# Fitting a helical minibinder to a C2 domain

The surface this binder covers is a patch of beta strands and adjoining loops on a eukaryotic C2 domain-containing protein. Leucines, isoleucines and a proline make one part of it greasy, while the rest offers polar side chains and exposed backbone. The minibinder has 68 residues and lays two helices and a loop across the patch.

Target sequence: MDNLFGLLRIKIKRGINLAVRDVRSSDPYVVVKMGNQKLKTRVIKKDVNPEWNEYLTLSVSDANLPVKLTVYDHDRFSMDDKMGDAEFDIKPFLDALKMNLDSLPCGTVITRETPCRTNCLSEESKVTWQDNQVVQDLCLRLRNVECGEVELQLQWINIPGSKRL

Starting binder: GIEKYIDFFKYFIKLNEPENKDEAERLYKQFIIILKQLEEFGYFSKEELEAIEEEVKEEYEKLLENYQ

Predicted complex (target, then binder):
Amino acid sequence: MDNLFGLLRIKIKRGINLAVRDVRSSDPYVVVKMGNQKLKTRVIKKDVNPEWNEYLTLSVSDANLPVKLTVYDHDRFSMDDKMGDAEFDIKPFLDALKMNLDSLPCGTVITRETPCRTNCLSEESKVTWQDNQVVQDLCLRLRNVECGEVELQLQWINIPGSKRL
Amino acid sequence: GIEKYIDFFKYFIKLNEPENKDEAERLYKQFIIILKQLEEFGYFSKEELEAIEEEVKEEYEKLLENYQ
């Protein structure tokens, strides 16, 4: 019934022009959810253009589940405020992983996703072959907030003893 | 055996290159979550999970010695 496809390795690169929730700044961190899984980055203090460059790794058992992302402002003495949210589907990334790409030049673009009304992309997202792996770069426009974007990259880790994609 | 999952932990750490104890701890906790999911999907038994967790913890403790 259920099959674990592999591990989705998400590099949360940075926030871009994030909303201010403290007087002059924010202490942002990112929460990522997929199904019942929840992971978060460290908090970066007083920075609305934080550079986390932190990897969060999720198990993937259902390729149709979206990855949901929420940015929060950390407060030591009260509830953390939301600084927007976004989501993305991983099917284009997984479809690229199923291709036999061993002989492709570094930098080959496998496929592209274009911003539209139904996704959170702020710019074209490319799935590329780099350094003997498939990667996808995404920049997401945050919803339910006055401003902000999050830049991230997807990578894949095969599980020992499992069938490869 | 279970040794490939200990090697998997070492690879996971090497791939992510933690620079301090806080980063290493966050990665270790992520890996423990991954191990529990692997057991739920039948990659190994609960008994094997316990053995893997013990050996991964030992490797994690060795890793922490690099930070001081």

Every structure and binding outcome here is computed, and none comes from a measurement. Each mutant carries one or more substitutions in the binder and is compared with the current lead, the best design up to that point.

## 1. Q37N

Q: What happens when Q37N shortens a polar side chain on helix 2?

A: Predicted affinity increases sharply, and this mutant becomes the current lead. The binder's glutamine hydrogen-bonds to target Q37 and S59. Asparagine keeps the bond to S59 and rests against that serine instead, while binder Q30 gains contact with target L56. The shorter amide may let the helix sit more snugly.

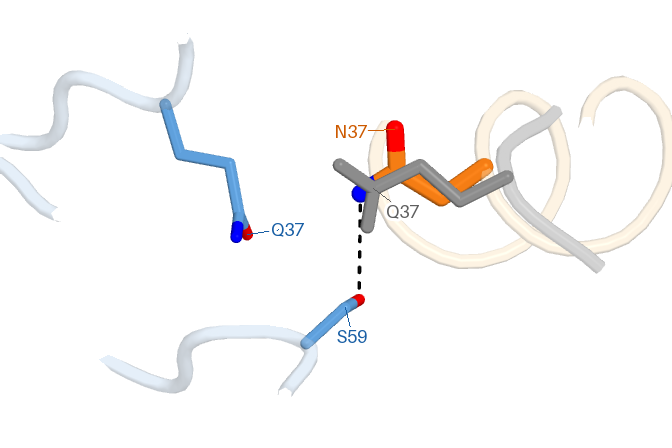
Q37N beside target Q37 and S59, with the old side chain gray, the new one orange and target residues blue. Only one of the repeated predictions is pictured each time, with dashes for its possible hydrogen bonds; the discussion ignores those that don't recur across predictions.

## 2. R26E/L38V

Q: How does the helix 2 pair R26E/L38V fare?

A: It comes out far behind in the prediction, with no reliable placement on the target. In the lead, binder R26 hydrogen-bonds to the backbone of target K40 and T41 and forms a salt bridge with E54, while binder L38 touches target L4 and I159. Glutamate could repel E54 and valine has less reach, but their effects cannot be separated.

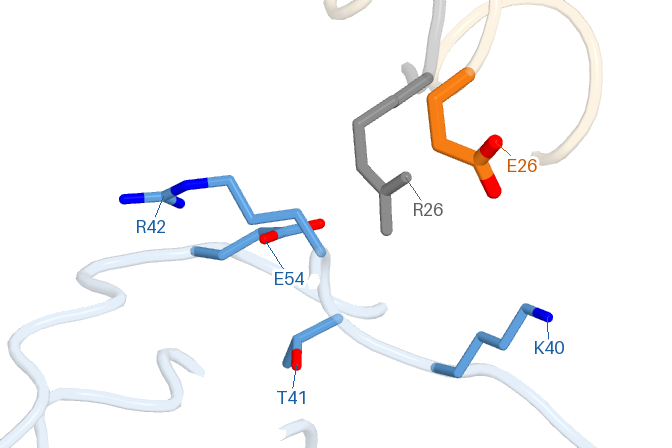
R26E with target K40, T41, R42 and E54.

## 3. Q30F

Q: What does Q30F, an aromatic ring on helix 2, do?

A: It is predicted to impair binding severely, and the bound arrangement becomes uncertain. Binder Q30 hydrogen-bonds to the backbone of target Y55 and T57. Phenylalanine cannot make those bonds, and its bulk may also crowd the strand.

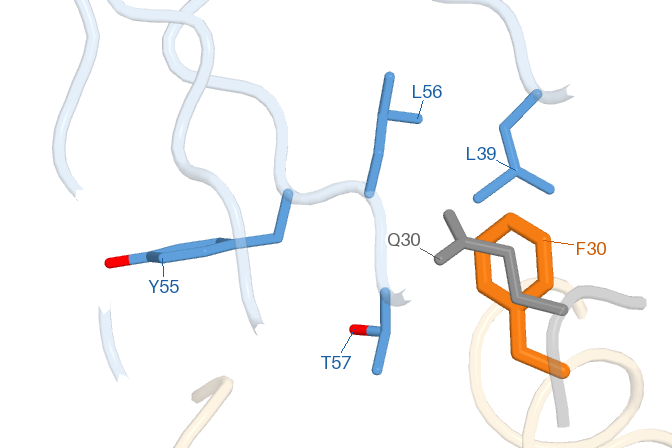
Q30F with target L39, Y55, L56 and T57.

## 4. K21A/Y43F

Q: Where does K21A/Y43F, spanning helix 2 and the loop, leave the design?

A: It comes out ahead in the prediction, and both substitutions are kept. Binder F43 gives up the tyrosine's hydrogen bond to the backbone of target L4 but still lies against L4, I159 and S162. Binder Q30 loses touch with target L56, and position 21 has no lasting target contact either way. A plain ring may suit the largely greasy site, or alanine may stabilize the helix; the contacts do not settle it.

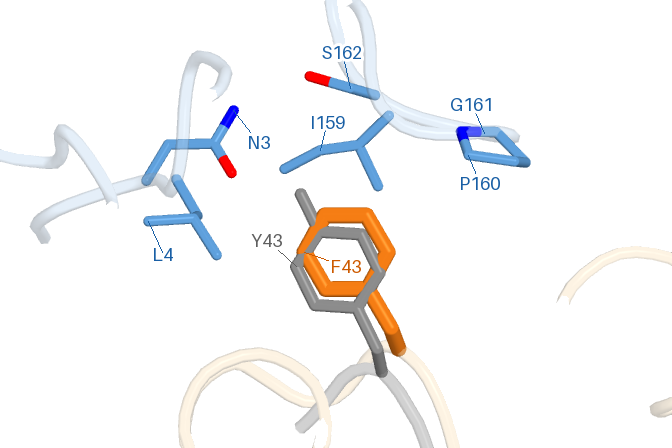
Y43F among target N3, L4, I159, P160, G161 and S162.

## 5. R26L

Q: What follows when R26L trades a charge for a hydrophobic side chain?

A: Predicted affinity decreases steeply. Leucine only grazes target E54, so the salt bridge, the backbone bonds to target K40 and T41, and the contact with R42 all disappear. Arginine's reach and its charged, hydrogen-bonding tip both appear to matter.

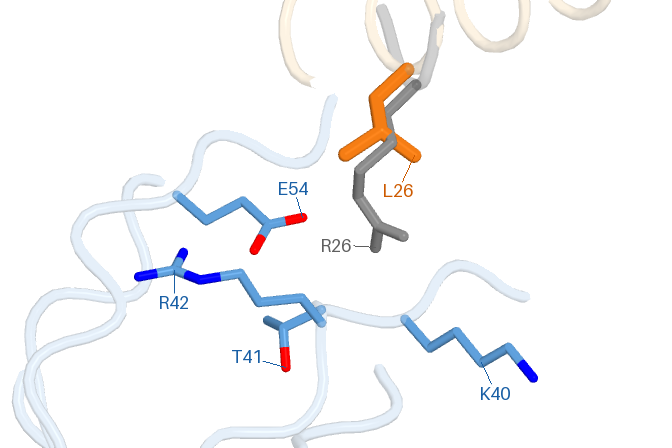
R26L with target K40, T41, R42 and E54.

## 6. K4I

Q: Does K4I, near the start of helix 1, change anything?

A: Predicted affinity is essentially unchanged, so the lead keeps its lysine. Both side chains rest on target P160, suggesting that either one supplies enough hydrocarbon for this contact.

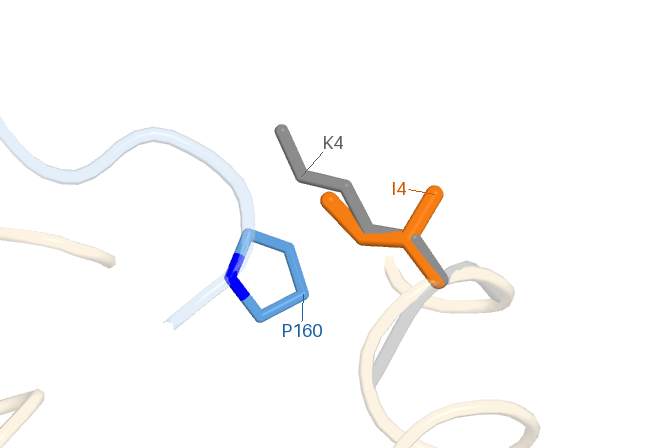
K4I next to target P160.

## 7. L15S/Q30F

Q: What comes of L15S/Q30F, with a substitution on each helix?

A: The mutant is far inferior by the score, and no dependable complex emerges. Binder L15 lies against target R9 and I157, a surface that serine is probably too small to cover. Q30F was already very harmful in the prediction on its own, so the serine's share is unknown.

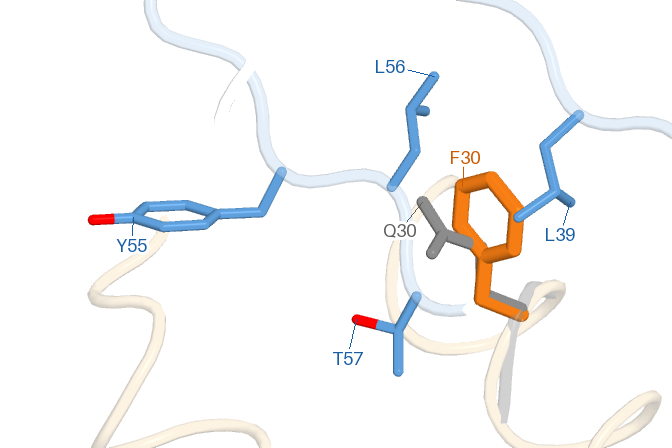
Q30F, laid onto the earlier design's pose, with target L39, Y55, L56 and T57.

## 8. R26H/Q30M

Q: How does helix 2 respond to R26H/Q30M?

A: Predicted affinity decreases greatly, leaving the binder's position in doubt. Histidine is shorter than arginine and usually neutral, and methionine lacks glutamine's amide. Both original residues bond to the target's backbone, and probably neither replacement can take over that job.

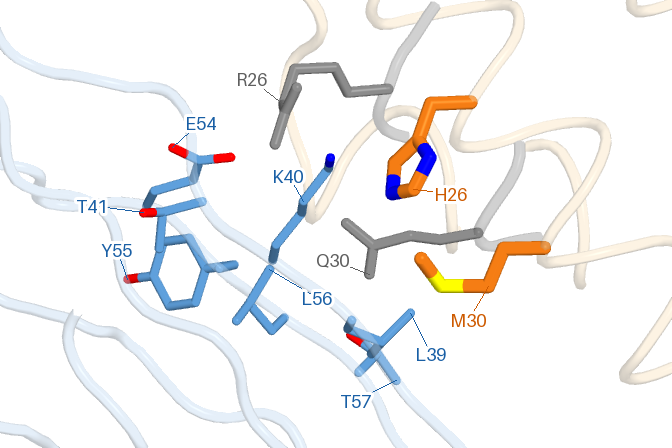
R26H/Q30M with target L39, K40, T41, E54, Y55, L56 and T57.

## 9. Y11I

Q: What is the effect of Y11I on helix 1?

A: It is predicted to be very harmful. Binder Y11 only brushes target I157, isoleucine makes no consistent contact, and binder L15 stops resting on target R9. These small changes do not explain so large a drop, though the tyrosine might support neighbouring side chains.

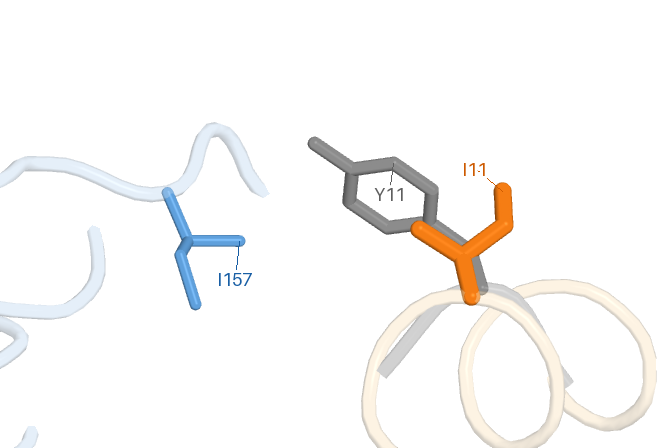
Y11I near target I157.

## 10. F8L/L38F

Q: What if F8L/L38F swaps a phenylalanine and a leucine between the helices?

A: The swap finishes far behind in the prediction. Binder F8 spans target L7, I157 and P160, whereas leucine reaches only P160. The new binder F38 adds target L7 to that position's contacts with L4 and I159. A ring there apparently cannot replace the one on helix 1, or brings a cost of its own.

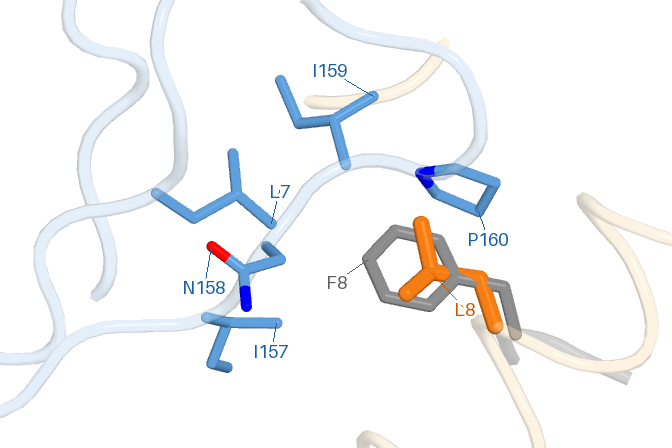
F8L with target L7, I157, N158, I159 and P160.

## 11. L15I/L27Y

Q: How does L15I/L27Y, replacing a leucine on each helix, compare?

A: It is predicted to improve binding and becomes the current lead. Binder I15 preserves the backbone hydrogen bond to target R9 and the packing against R9 and I157. Where binder L27 had no regular partner, Y27 lies against target Y55 and hydrogen-bonds to its backbone. That added contact is a plausible explanation, although neither substitution is tested alone.

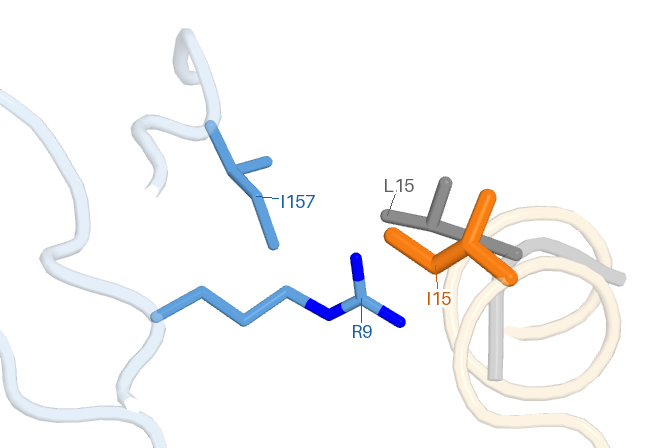
L15I with target R9 and I157.

## 12. N16S/L38M

Q: What does the prediction make of N16S/L38M?

A: The pair is predicted to be harmless but brings no clear gain, and it is not kept. Binder N16, on helix 1, hydrogen-bonds to target R9 and touches Y55, while serine hardly reaches either. Methionine maintains position 38's contact with target I159, which binder F8 now also meets. Either the lost bond is dispensable or the other changes offset it.

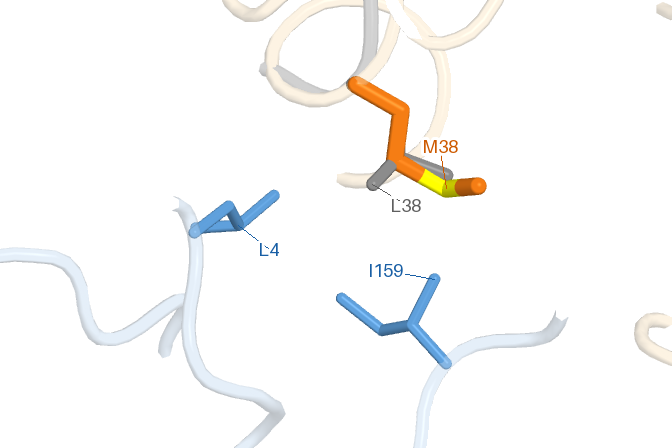
L38M with target L4 and I159.

## 13. I34Y/F43W

Q: What happens with the larger side chains of I34Y/F43W?

A: By the score, this mutant is greatly inferior. On helix 2, binder Y34 keeps target L7 but trades T57 for I159. Binder W43 adds target P160 and G161. Meanwhile, binder K4 and L38 lose their target contacts, and binder Y27 loses its hydrogen bond. The extra bulk seems to displace other parts of the interface.

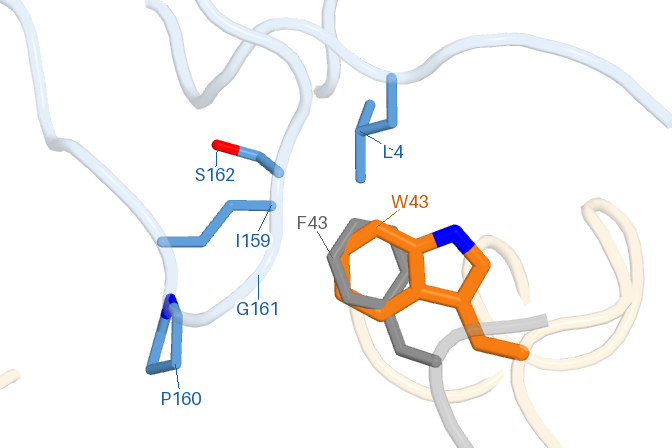
F43W with target L4, I159, P160, G161 and S162.

## 14. N16I/Y27L

Q: How does the design fare with the aliphatic pair N16I/Y27L?

A: A large decrease in predicted affinity follows. Binder I16 touches target R9 and Y55 without hydrogen bonding, and the restored binder L27 just skims Y55. Binder R26 also loses its backbone bonds to target K40 and T41 and sits near the like-charged R42, suggesting that these polar contacts support one another.

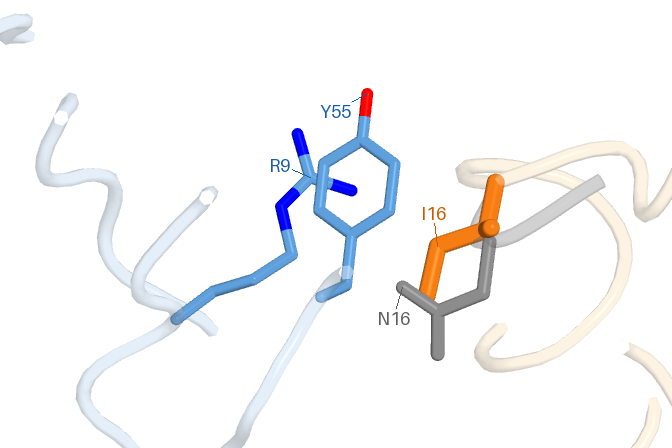
N16I with target R9 and Y55.

## 15. R26S/F41I

Q: What results from R26S/F41I, far apart on helix 2?

A: The pair is predicted to impair binding heavily. Binder S26 retains only a faint contact with target E54. Binder F41 covers target D2, N3, L4 and S61, but isoleucine holds none of them, and binder F43 loses target L4 too. Both substitutions may contribute.

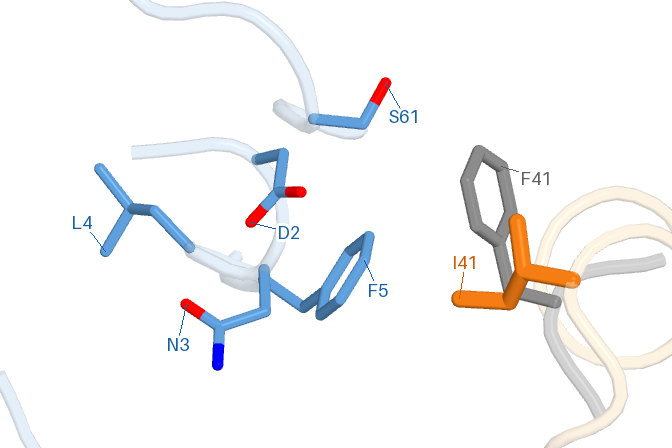
F41I with target D2, N3, L4, F5 and S61.

## 16. N16F

Q: What does N16F do on helix 1?

A: It comes out behind in the prediction. The ring contacts target R9, Y55 and I157 but gives up the hydrogen bond to R9. Binder Q30 gains a bond to target T57, yet binder F12, I15 and Q30 lose packing against target T57, R9 and L39, respectively. A large nonpolar group here may unsettle its neighbours.

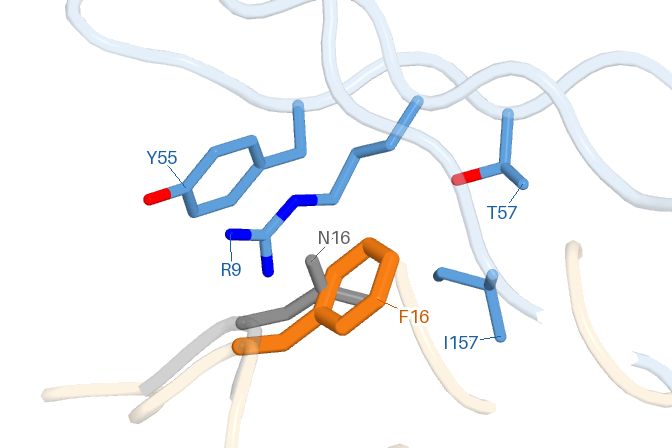
N16F with target R9, Y55, T57 and I157.

## 17. Q30L

Q: How does Q30L, a nonpolar replacement of similar size, perform?

A: Predicted affinity decreases sharply. Leucine touches target L39 and T57 but cannot bond to the backbone of Y55 and T57, and binder R26 loses its hold on target T41. Since size changes little, the missing amide is the likely cause.

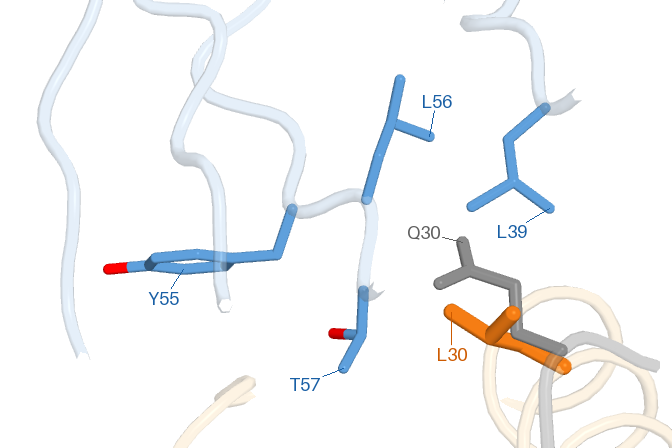
Q30L with target L39, Y55, L56 and T57.

## What this target wants from a binder

The best design overall is mutant 11, which carries L15I/K21A/L27Y/Q37N/Y43F. It comes out far ahead of the start in the prediction, and its interface is modelled with confidence.

Final binder: GIEKYIDFFKYFIKINEPENADEAERYYKQFIIILKNLEEFGFFSKEELEAIEEEVKEEYEKLLENYQ

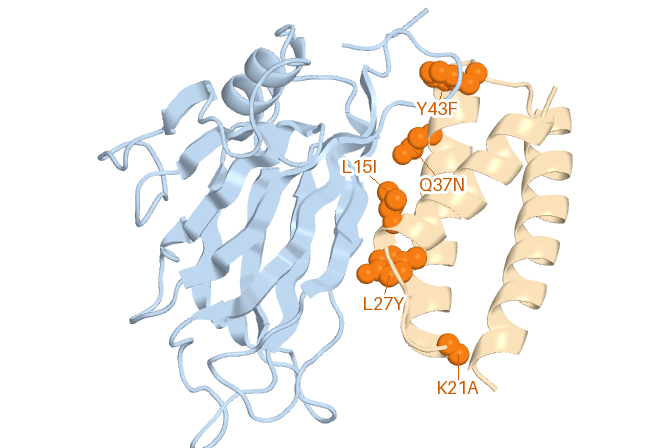
The final complex, with the target pale blue, the binder pale orange and side chains that differ from the start as orange spheres.

The predictions favor side chains that hydrogen-bond to the target's exposed backbone. Binder R26 and Q30 are the clearest cases, since every mutant replacing either falls far behind. They also favor a short amide at binder position 37, facing target S59. With less certainty, they favor tyrosine at 27, against target Y55, and a small polar residue at 16.

Over the greasy patch around target L4, L7, I157 and I159, the favored design places binder phenylalanines at 8, 12, 41 and 43 and aliphatic residues at 15, 34 and 38. Their individual needs are less certain, because F12 is never varied and the others change only in pairs. Binder Y11 is worth keeping despite its slight contact, while position 4 accepts lysine or isoleucine.

The predictions argue against making binder positions 16, 26 or 30 hydrophobic, enlarging 34 and 43 together, or moving the ring from 8 to 38.